Mutating a nanobody against a bacterial DUF6398 domain

The nanobody covers a patch made of two parts of a bacterial DUF6398 domain-containing protein. One is a helix face near the N-terminus, bearing glutamines, an alanine, two lysines and a glutamate. The other is a short loop further along the chain, with the helical residues that flank it. All structures and changes in binding described here come from computation, not from experiment.

Target sequence: MAKPADEKVPQQMQAKFEKITKLTDAFCSQYLNAEYAQMSRQLAAALCRKRPSPLVSGQAKSWACGIVHALGMVNKFRVR

Starting nanobody: EVQLVESGGGLVQAGGSLRLSCVASGITISDHYLAWYRQPPGNERDWVATITHYRTTYADSVKGRFTVSRDNAKNTLYLQMNSLEPEDTATYYCWDIDDGIWGQGTLVTVSS

The two are predicted to dock like this:
């Protein structure tokens, strides 16, 4: 199936997106679920689409950790 | 510490060729995704090409004229630039995608 529009990234950011999402997919598959994996890809893609993208600096693994952490903070709102 | 050092820039006539080098230290380039970008005078940094484990991709403006390669023994990324045009005038940067690290750049000037 074609990639969802909210996971599409500019051509120049495709490689960074792949590095980040391989890490978040693996983490979510092992410790979370498919919904978190999808949300992580969507957030990573949104960051890639920013002009300029903040993802041009910093390690792919640091960004992967930050993305999953941010999604965990959203879930804390729901617990209250 | 990861460092990327570009070299090989200079003045070249239109239609000419030039090969840029990006020597890496602190990483093994065969393990990383890498890219070339360029910044024309007074303009923003533009993507030129990317090399991954799976493919090499090019901006439309350079496709067919530029070729990215690497020499793992020398831990060096190359950009072969052929059929150079004045519009290729820019400072060229290599980018370590995995670490988000940029080199200092090397200036290419193409005269008509």
């Amino acid at each position: 199936m074609a990639k969802p529009a909210d996971e599409k990234v500019p051509q120049q950011m495709q490689a960074k997106f792949e590095k980040i999402t391989k890490l978040t997919d693996a983490f979510c598959s092992q410790y979370l679920n498919a919904e978190y994996a999808q949300m992580s890809r969507q957030l990573a893609a949104a960051l890639c689409r920013k002009r300029p993208s903040p993802l041009v600096s910093g390690q792919a693994k640091s960004w992967a950790c930050g993305i999953v952490h941010a999604l965990g903070m959203v879930n804390k709102f729901r617990v209250r | 510490e990861v460092q990327l050092v570009e070299s090989g820039g200079g003045l070249v006539q239109a239609g000419g060729s030039l090969r840029l080098s990006c020597v890496a230290s602190g990483i093994t380039i065969s393990d990383h995704y890498l890219a070339w970008y360029r910044q024309p005078p007074g303009n923003e940094r533009d993507w030129v090409a990317t090399i991954t484990h799976y493919r090499t991709t090019y901006a439309d403006s350079v496709k067919g004229r530029f070729t990215v390669s690497r020499d793992n023994a020398k831990n060096t990324l190359y950009l072969q630039m052929n059929s150079l045009e004045p519009e290729d005038t820019a400072t060229y940067y290599c980018w370590d995608i995995d670490d988000g690290i940029w080199g200092q750049g090397t200036l290419v000037t193409v005269s008509s």

Both chains are numbered sequentially, without an antibody numbering scheme. In the starting model, the nanobody's CDR3 reaches both parts of the patch, Arg55 in CDR2 forms a salt bridge with target Glu18, and framework Trp47 rests on target Gln11 and Gln12. Every mutation is in the nanobody, and each mutant is compared with its parent, the best design up to that point.

W95Y changes a CDR3 tryptophan that packs against target Met13, Lys16 and Val56 and hydrogen-bonds to the Val56 backbone. The mutation is predicted to improve binding and is carried forward. Tyrosine keeps both interactions with Val56 but gives up the other packing, and nanobody Trp102 loses its own hydrogen bond to Val56. The smaller ring may fit more comfortably, although the contacts alone do not explain the gain.

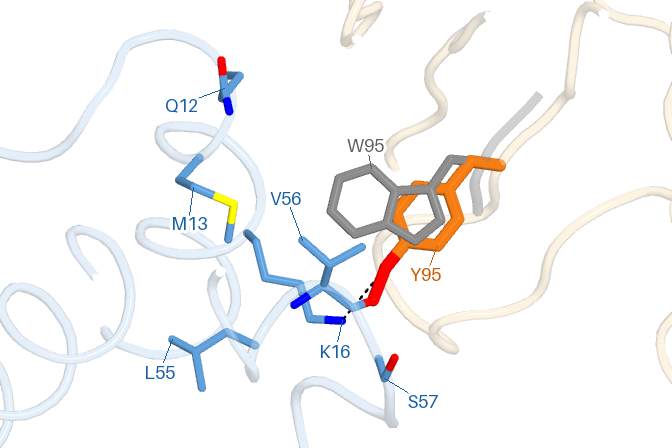
W95Y near target Met13, Lys16 and Val56, with the old side chain in gray, the new one in orange and target residues in blue. Throughout, dashed lines are the polar contacts of just the one model drawn; a bond that most other predictions lack is treated as absent in the text.

D98S replaces a CDR3 aspartate that packs against target Lys19, forms a salt bridge with it, and makes a backbone-to-backbone hydrogen bond with target Ala60. Computed binding goes down sharply, and the mutant has no reliable placement on the target. Serine is short and neutral, so the lost charge pairing with Lys19 is the likely cause.

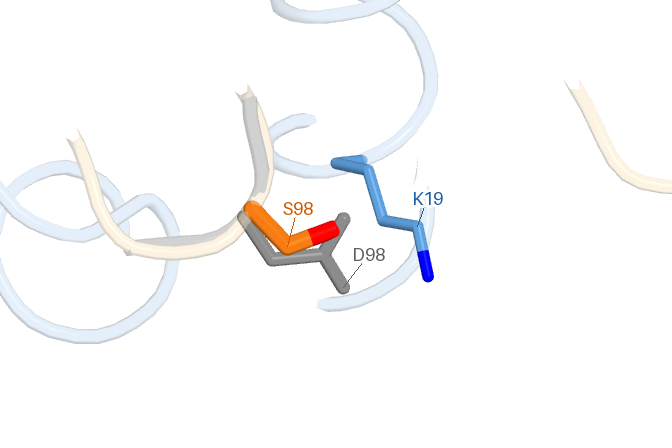
D98S beside target Lys19, with the mutant superimposed on the parent's pose.

G100S adds a side chain to a CDR3 glycine that only grazes target Lys16, Val56 and Gly58. The modelled interaction gets much weaker. Serine does hydrogen-bond to Lys16 and to the backbone of Val56 and Gly58, and it packs against target Ser57 and Gly58. However, nanobody Tyr95 and Trp102 both stop packing on Val56. The new side chain seems to gain its polar contacts by disturbing the seating of the aromatic rings.

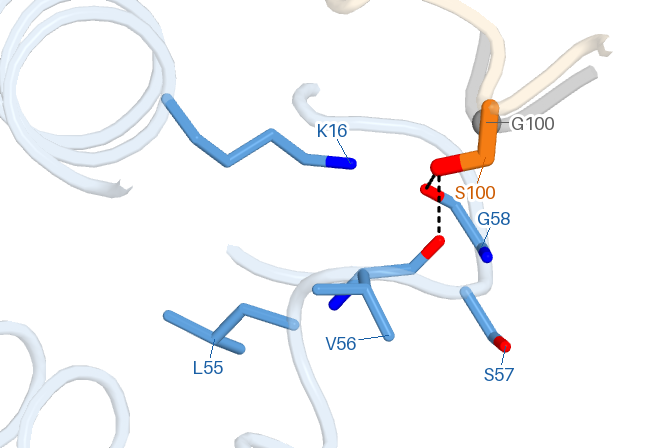
G100S among target Lys16, Val56, Ser57 and Gly58.

Y58R swaps a CDR2 tyrosine that lightly touches target Gln11. Predicted binding is essentially unchanged, and the parent stays. Arginine makes the same faint contact, which suggests that neither side chain contributes much here.

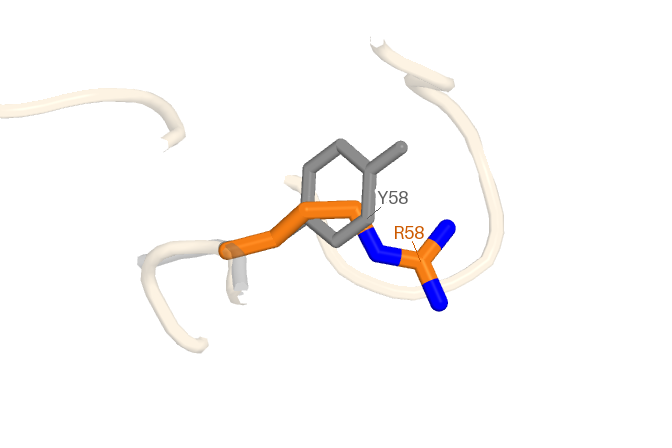
Y58R, with no target residue near enough to be drawn.

H32N/Y95W/I97V/D99N alters one CDR1 residue and three in CDR3. His32 has no lasting target contact, Tyr95 holds target Val56, and Asp99 brushes target Gly58 and Gln59. Ile97 packs against target Ala15 and Lys16, and its backbone hydrogen-bonds to that lysine. The combination is predicted to destabilize the complex greatly. Trp95 contacts Lys16 and Val56, Val97 keeps the isoleucine's contacts, Asn99 hydrogen-bonds to Gln59, and Asn32 has no steady partner. Nanobody Trp102 loses its packing on Val56. Restoring the tryptophan may account for part of the loss, but the four effects cannot be separated.

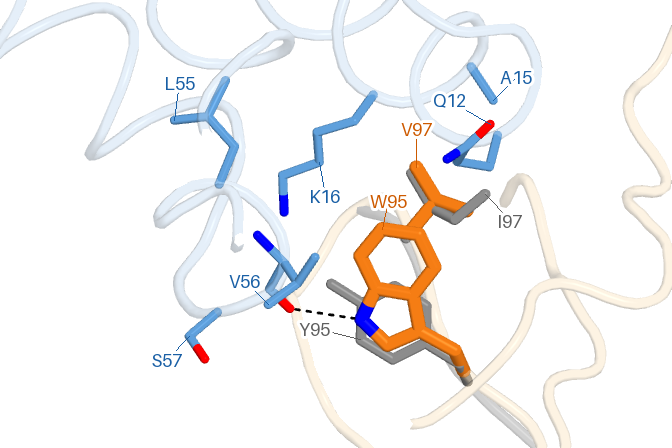
Y95W and I97V with target Ala15, Lys16 and Val56.

D99Y, on its own, puts a large ring in place of the aspartate that skims target Gly58 and Gln59. It is predicted to impair binding and is dropped. Tyrosine does pack against Gln59, but its bulk may suit this polar loop poorly. The added contact gives no clear account of the loss.

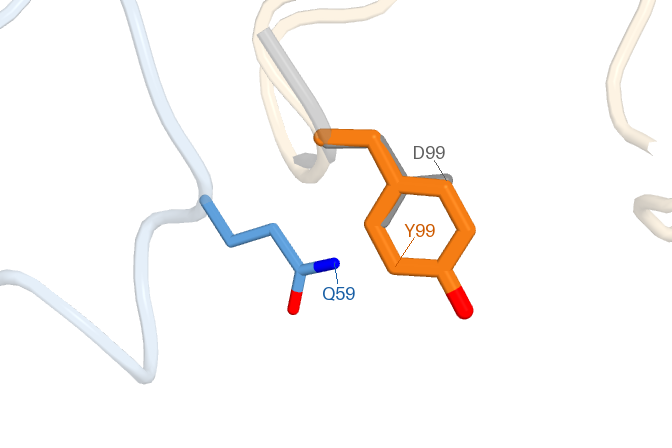
D99Y next to target Gln59.

I97V, now alone, trims a methyl group from the isoleucine that lies on target Ala15 and Lys16. Computed binding goes up, and this mutant becomes the parent. Valine retains the packing and the backbone hydrogen bond to Lys16. The contacts do not distinguish the two residues, but the shorter branched side chain may sit more easily against the helix. A favorable mutation was therefore hidden in the earlier group of four.

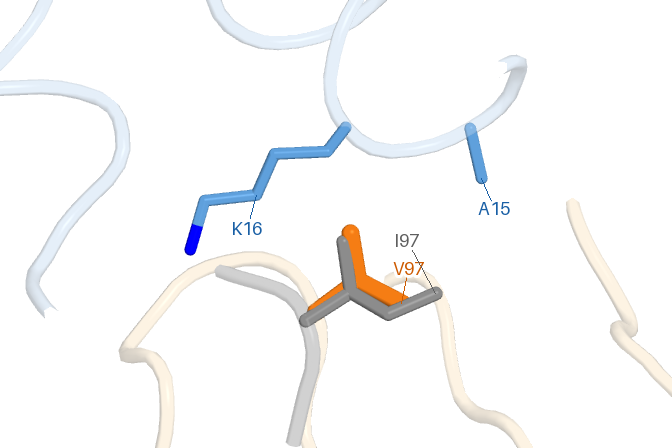
I97V against target Ala15 and Lys16.

Y54F removes the hydroxyl from a CDR2 tyrosine with no consistent target contact. The modelled interaction is about as strong as before, and the mutation is not kept. Phenylalanine also finds no steady partner, so the hydroxyl appears dispensable in this parent.

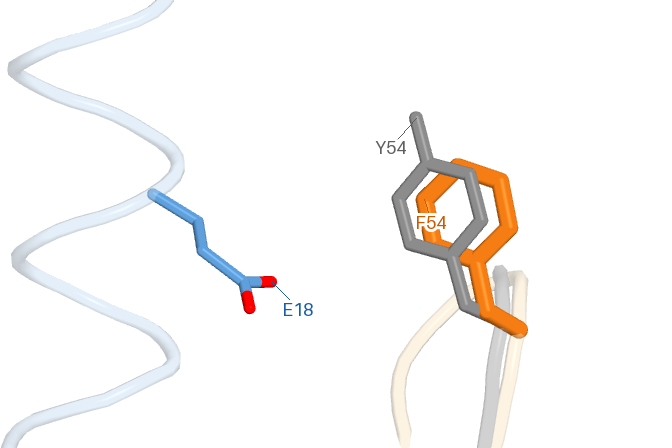
Y54F in the vicinity of target Glu18.

Y95S takes away the ring that packs on target Val56 and hydrogen-bonds to its backbone. A large drop in binding is predicted. Serine makes no lasting contact with the target. Although it also has a hydroxyl, it probably cannot reach the Val56 backbone, and it offers little surface for packing. The benefit of shrinking tryptophan to tyrosine does not extend this far.

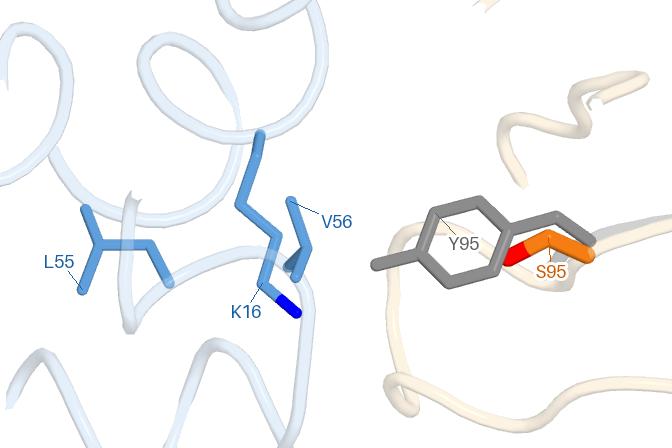
Y95S with target Lys16, Leu55 and Val56.

G100L places a hydrophobic side chain on the glycine that lies close to target Lys16, Val56 and Gly58. This is predicted to destabilize the complex severely, and no dependable pose emerges. With both serine and leucine faring badly, the position probably has too little room for a side chain, or needs a backbone shape that glycine adopts most easily.

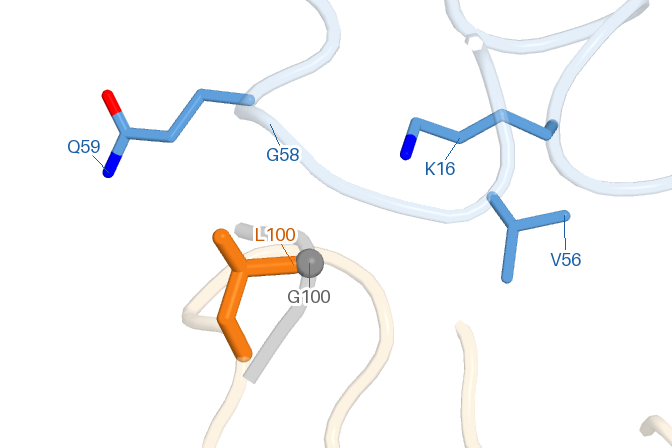
G100L amid target Lys16, Val56, Gly58 and Gln59.

T52E/R55V/Y58I/Y95R combines three CDR2 mutations with one in CDR3. In the parent, Thr52 grazes target Ala15, Arg55 pairs with target Glu18, the Tyr58 backbone now hydrogen-bonds to target Gln11, and Tyr95 holds target Val56. Computed binding falls steeply, leaving the mutant's position uncertain. Valine cannot form the salt bridge, and Arg95 would bring a positive charge near target Lys16. Either could contribute, but neither is tested alone.

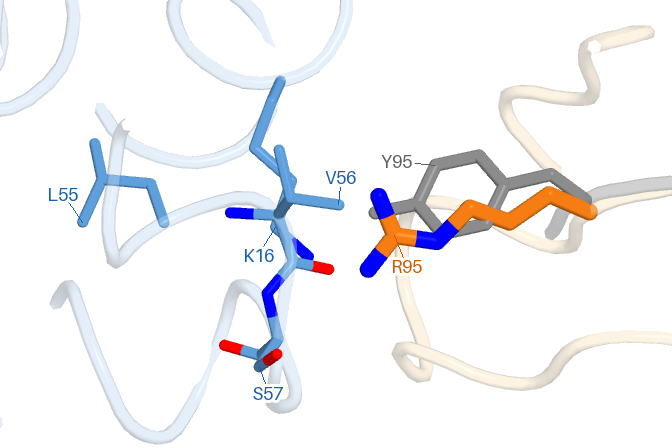
Y95R near target Lys16 and Val56, with the mutant overlaid on the parent's pose.

Y33F/Y54P/Y95R/V97L spans all three CDRs. Tyr33 packs against target Ala15 and Lys19, Tyr54 has no steady partner, Tyr95 contacts target Val56, and Val97 lies on Ala15 and target Lys16. The modelled interaction becomes far weaker, with no trustworthy arrangement of the two chains. Tyr95 is again lost, proline may distort CDR2, and leucine may crowd the helix, so no single cause can be assigned.

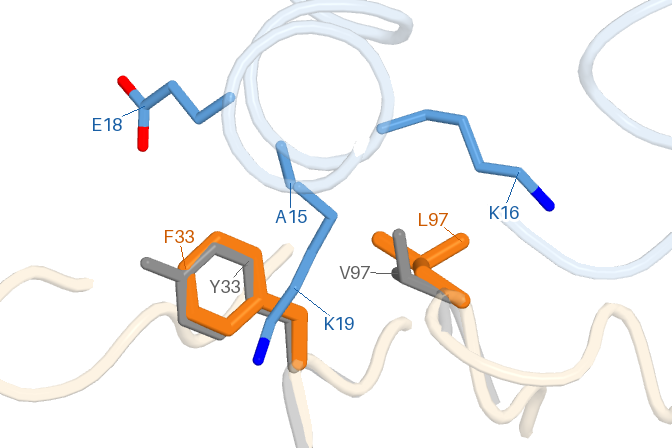
Y33F and V97L along target Ala15, Lys16, Glu18 and Lys19, with the mutant placed in the parent's pose.

V97E introduces a negative charge where valine packs against target Ala15 and Lys16. The mutation is predicted to impair binding greatly, and the model cannot settle on a pose. A nearby lysine might seem to invite glutamate, but this spot probably presents the alanine methyl and the hydrocarbon stem of the lysine, a poor setting for a carboxylate.

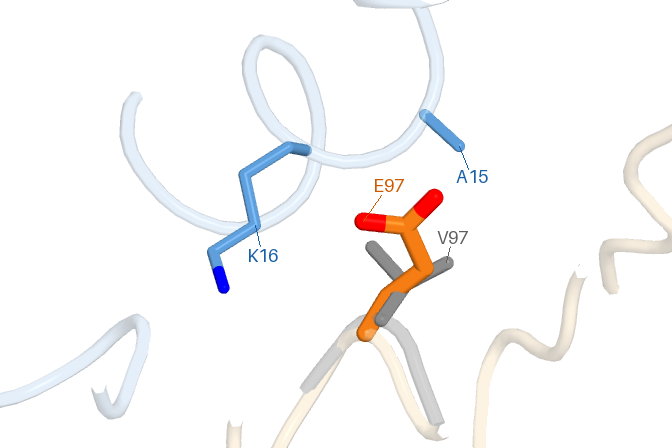
V97E beside target Ala15 and Lys16.

Y33F, by itself, removes the hydroxyl from the CDR1 ring that rests on target Ala15 and Lys19. Computed binding holds level, and the parent is retained. Phenylalanine packs against the same two residues, so the hydroxyl seems to add little.

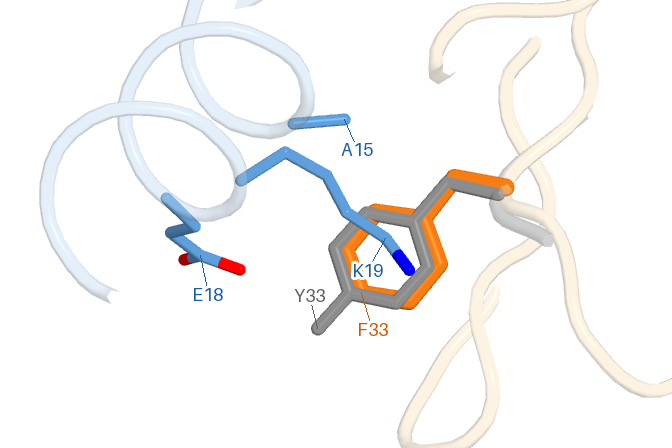
Y33F with target Ala15, Glu18 and Lys19.

H32R/Y54H/Y95W/D99N changes His32 and Tyr54, which lack stable target contacts, along with Tyr95 on target Val56 and Asp99 at the edge of the target loop. Predicted binding is much poorer, and no credible pose is found. This mutant shares Y95W and D99N with an earlier one that also lost heavily. That casts suspicion on the pair without isolating either.

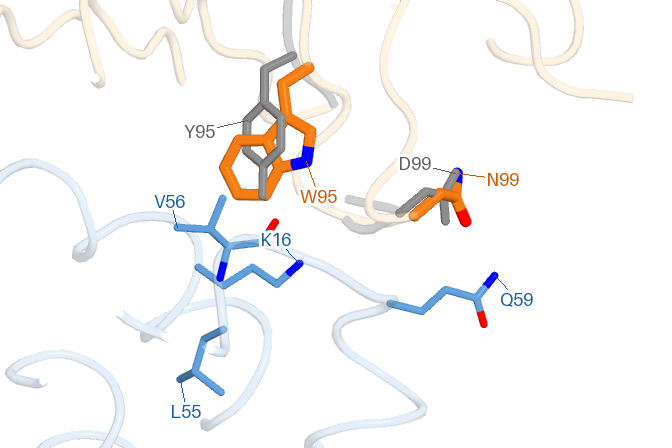
Y95W and D99N with target Lys16, Val56 and Gln59.

Y54R puts a positive charge in place of the CDR2 tyrosine that makes no regular contact with the target. There is no appreciable change in computed binding, so it is not adopted. Although target Glu18 is nearby, arginine forms no lasting contact with it. Proximity to an opposite charge does not guarantee a salt bridge.

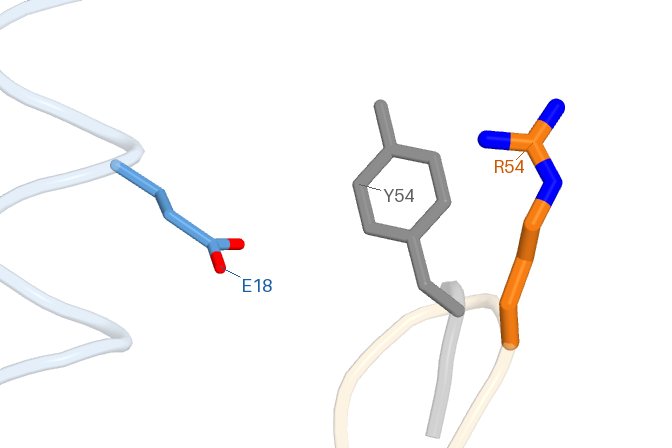
Y54R near target Glu18.

R55L/Y58F/Y95F/V97I alters the residues that meet target Glu18, Gln11, Val56 and the Ala15–Lys16 pair, respectively. Together they are predicted to destabilize the complex substantially. Leu55 has no steady contact, Phe58 only brushes Gln11, and Phe95 packs on Val56 without hydrogen-bonding to it. Ile97 keeps the valine's contacts but reverses an earlier gain. The loss of a salt bridge and two hydrogen bonds is a plausible explanation, though the share of each is unknown.

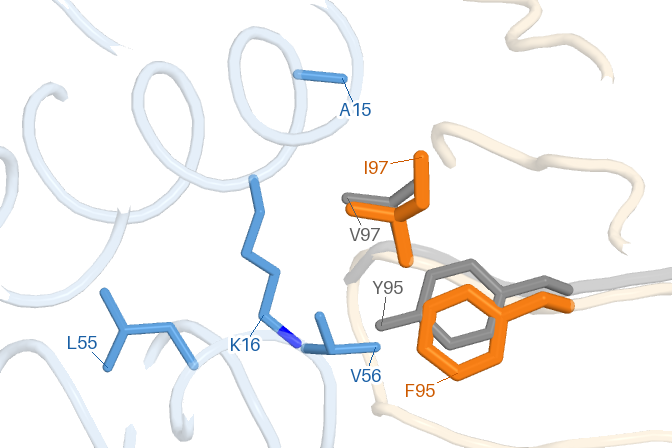
V97I and Y95F with target Ala15, Lys16 and Val56.

Y33A/H53D/Y58G/D99S makes four side chains smaller. Tyr33 packs against target Ala15 and Lys19, His53 in CDR2 grazes Lys19, the Tyr58 backbone hydrogen-bonds to target Gln11, and Asp99 skims target Gly58 and Gln59. The modelled interaction gets stronger, and all four mutations are kept. Ala33, Gly58 and Ser99 touch the target only lightly, and Asp53 has no steady contact. These contacts do not explain the gain. Less bulk may let the nanobody settle better, or Asp53 may complement the lysines at a distance, but no one mutation can be credited.

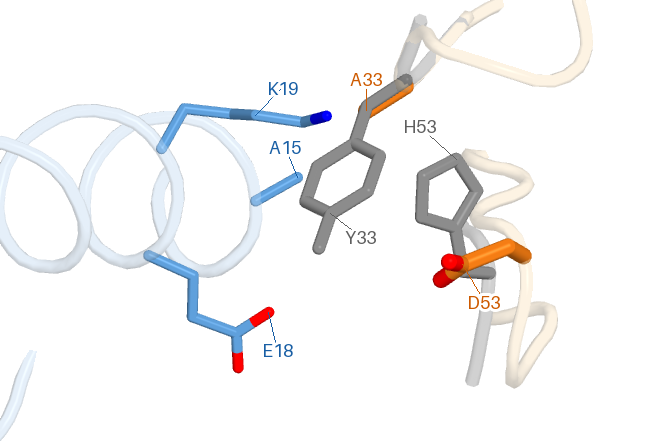
Y33A and H53D near target Ala15, Glu18 and Lys19.

This mutant is the best design overall, carrying Y33A/H53D/Y58G/W95Y/I97V/D99S. It is predicted to bind much better than the starting nanobody, and its interface is modelled with confidence. Alongside the retained contacts, the nanobody's Asp31 backbone hydrogen-bonds to target Lys19, and its Tyr54 now hydrogen-bonds to target Glu18.

Final nanobody: EVQLVESGGGLVQAGGSLRLSCVASGITISDHALAWYRQPPGNERDWVATITDYRTTGADSVKGRFTVSRDNAKNTLYLQMNSLEPEDTATYYCYDVDSGIWGQGTLVTVSS

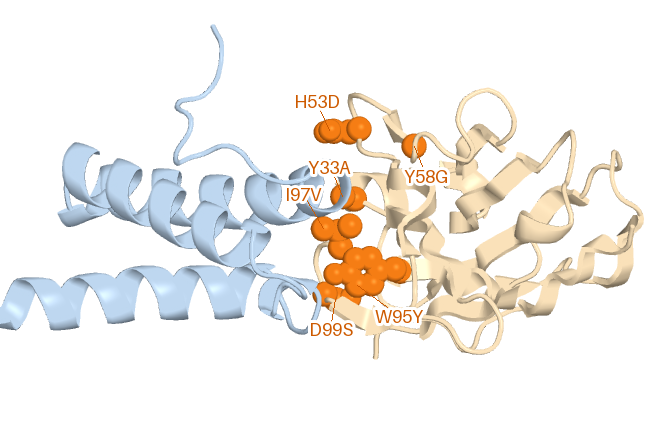
The whole final complex, with the target in pale blue, the nanobody in pale orange and the side chains that differ from the start as orange spheres.

The predictions favor a binder whose CDR3 bridges the helix face and the loop with closely fitted residues. They prefer tyrosine at 95 to pack on target Val56 and hydrogen-bond to its backbone, a small hydrophobic valine at 97 against target Ala15 and Lys16, aspartate at 98 to pair with target Lys19, and glycine at 100. The best model also keeps nanobody Arg55 on target Glu18, Trp47 on target Gln11 and Gln12, and Trp102 on Val56, though none of these is mutated alone. Binder positions 33, 54 and 58 tolerate the single substitutions tried, and small residues at 33, 53, 58 and 99 are favored as a set.

The predictions argue against serine or a return to tryptophan at 95, a negative charge at 97, loss of the acid at 98, a bulky ring at 99 and a side chain at 100. On this surface, they reward preserving the fit of the central residues more than adding contacts around them.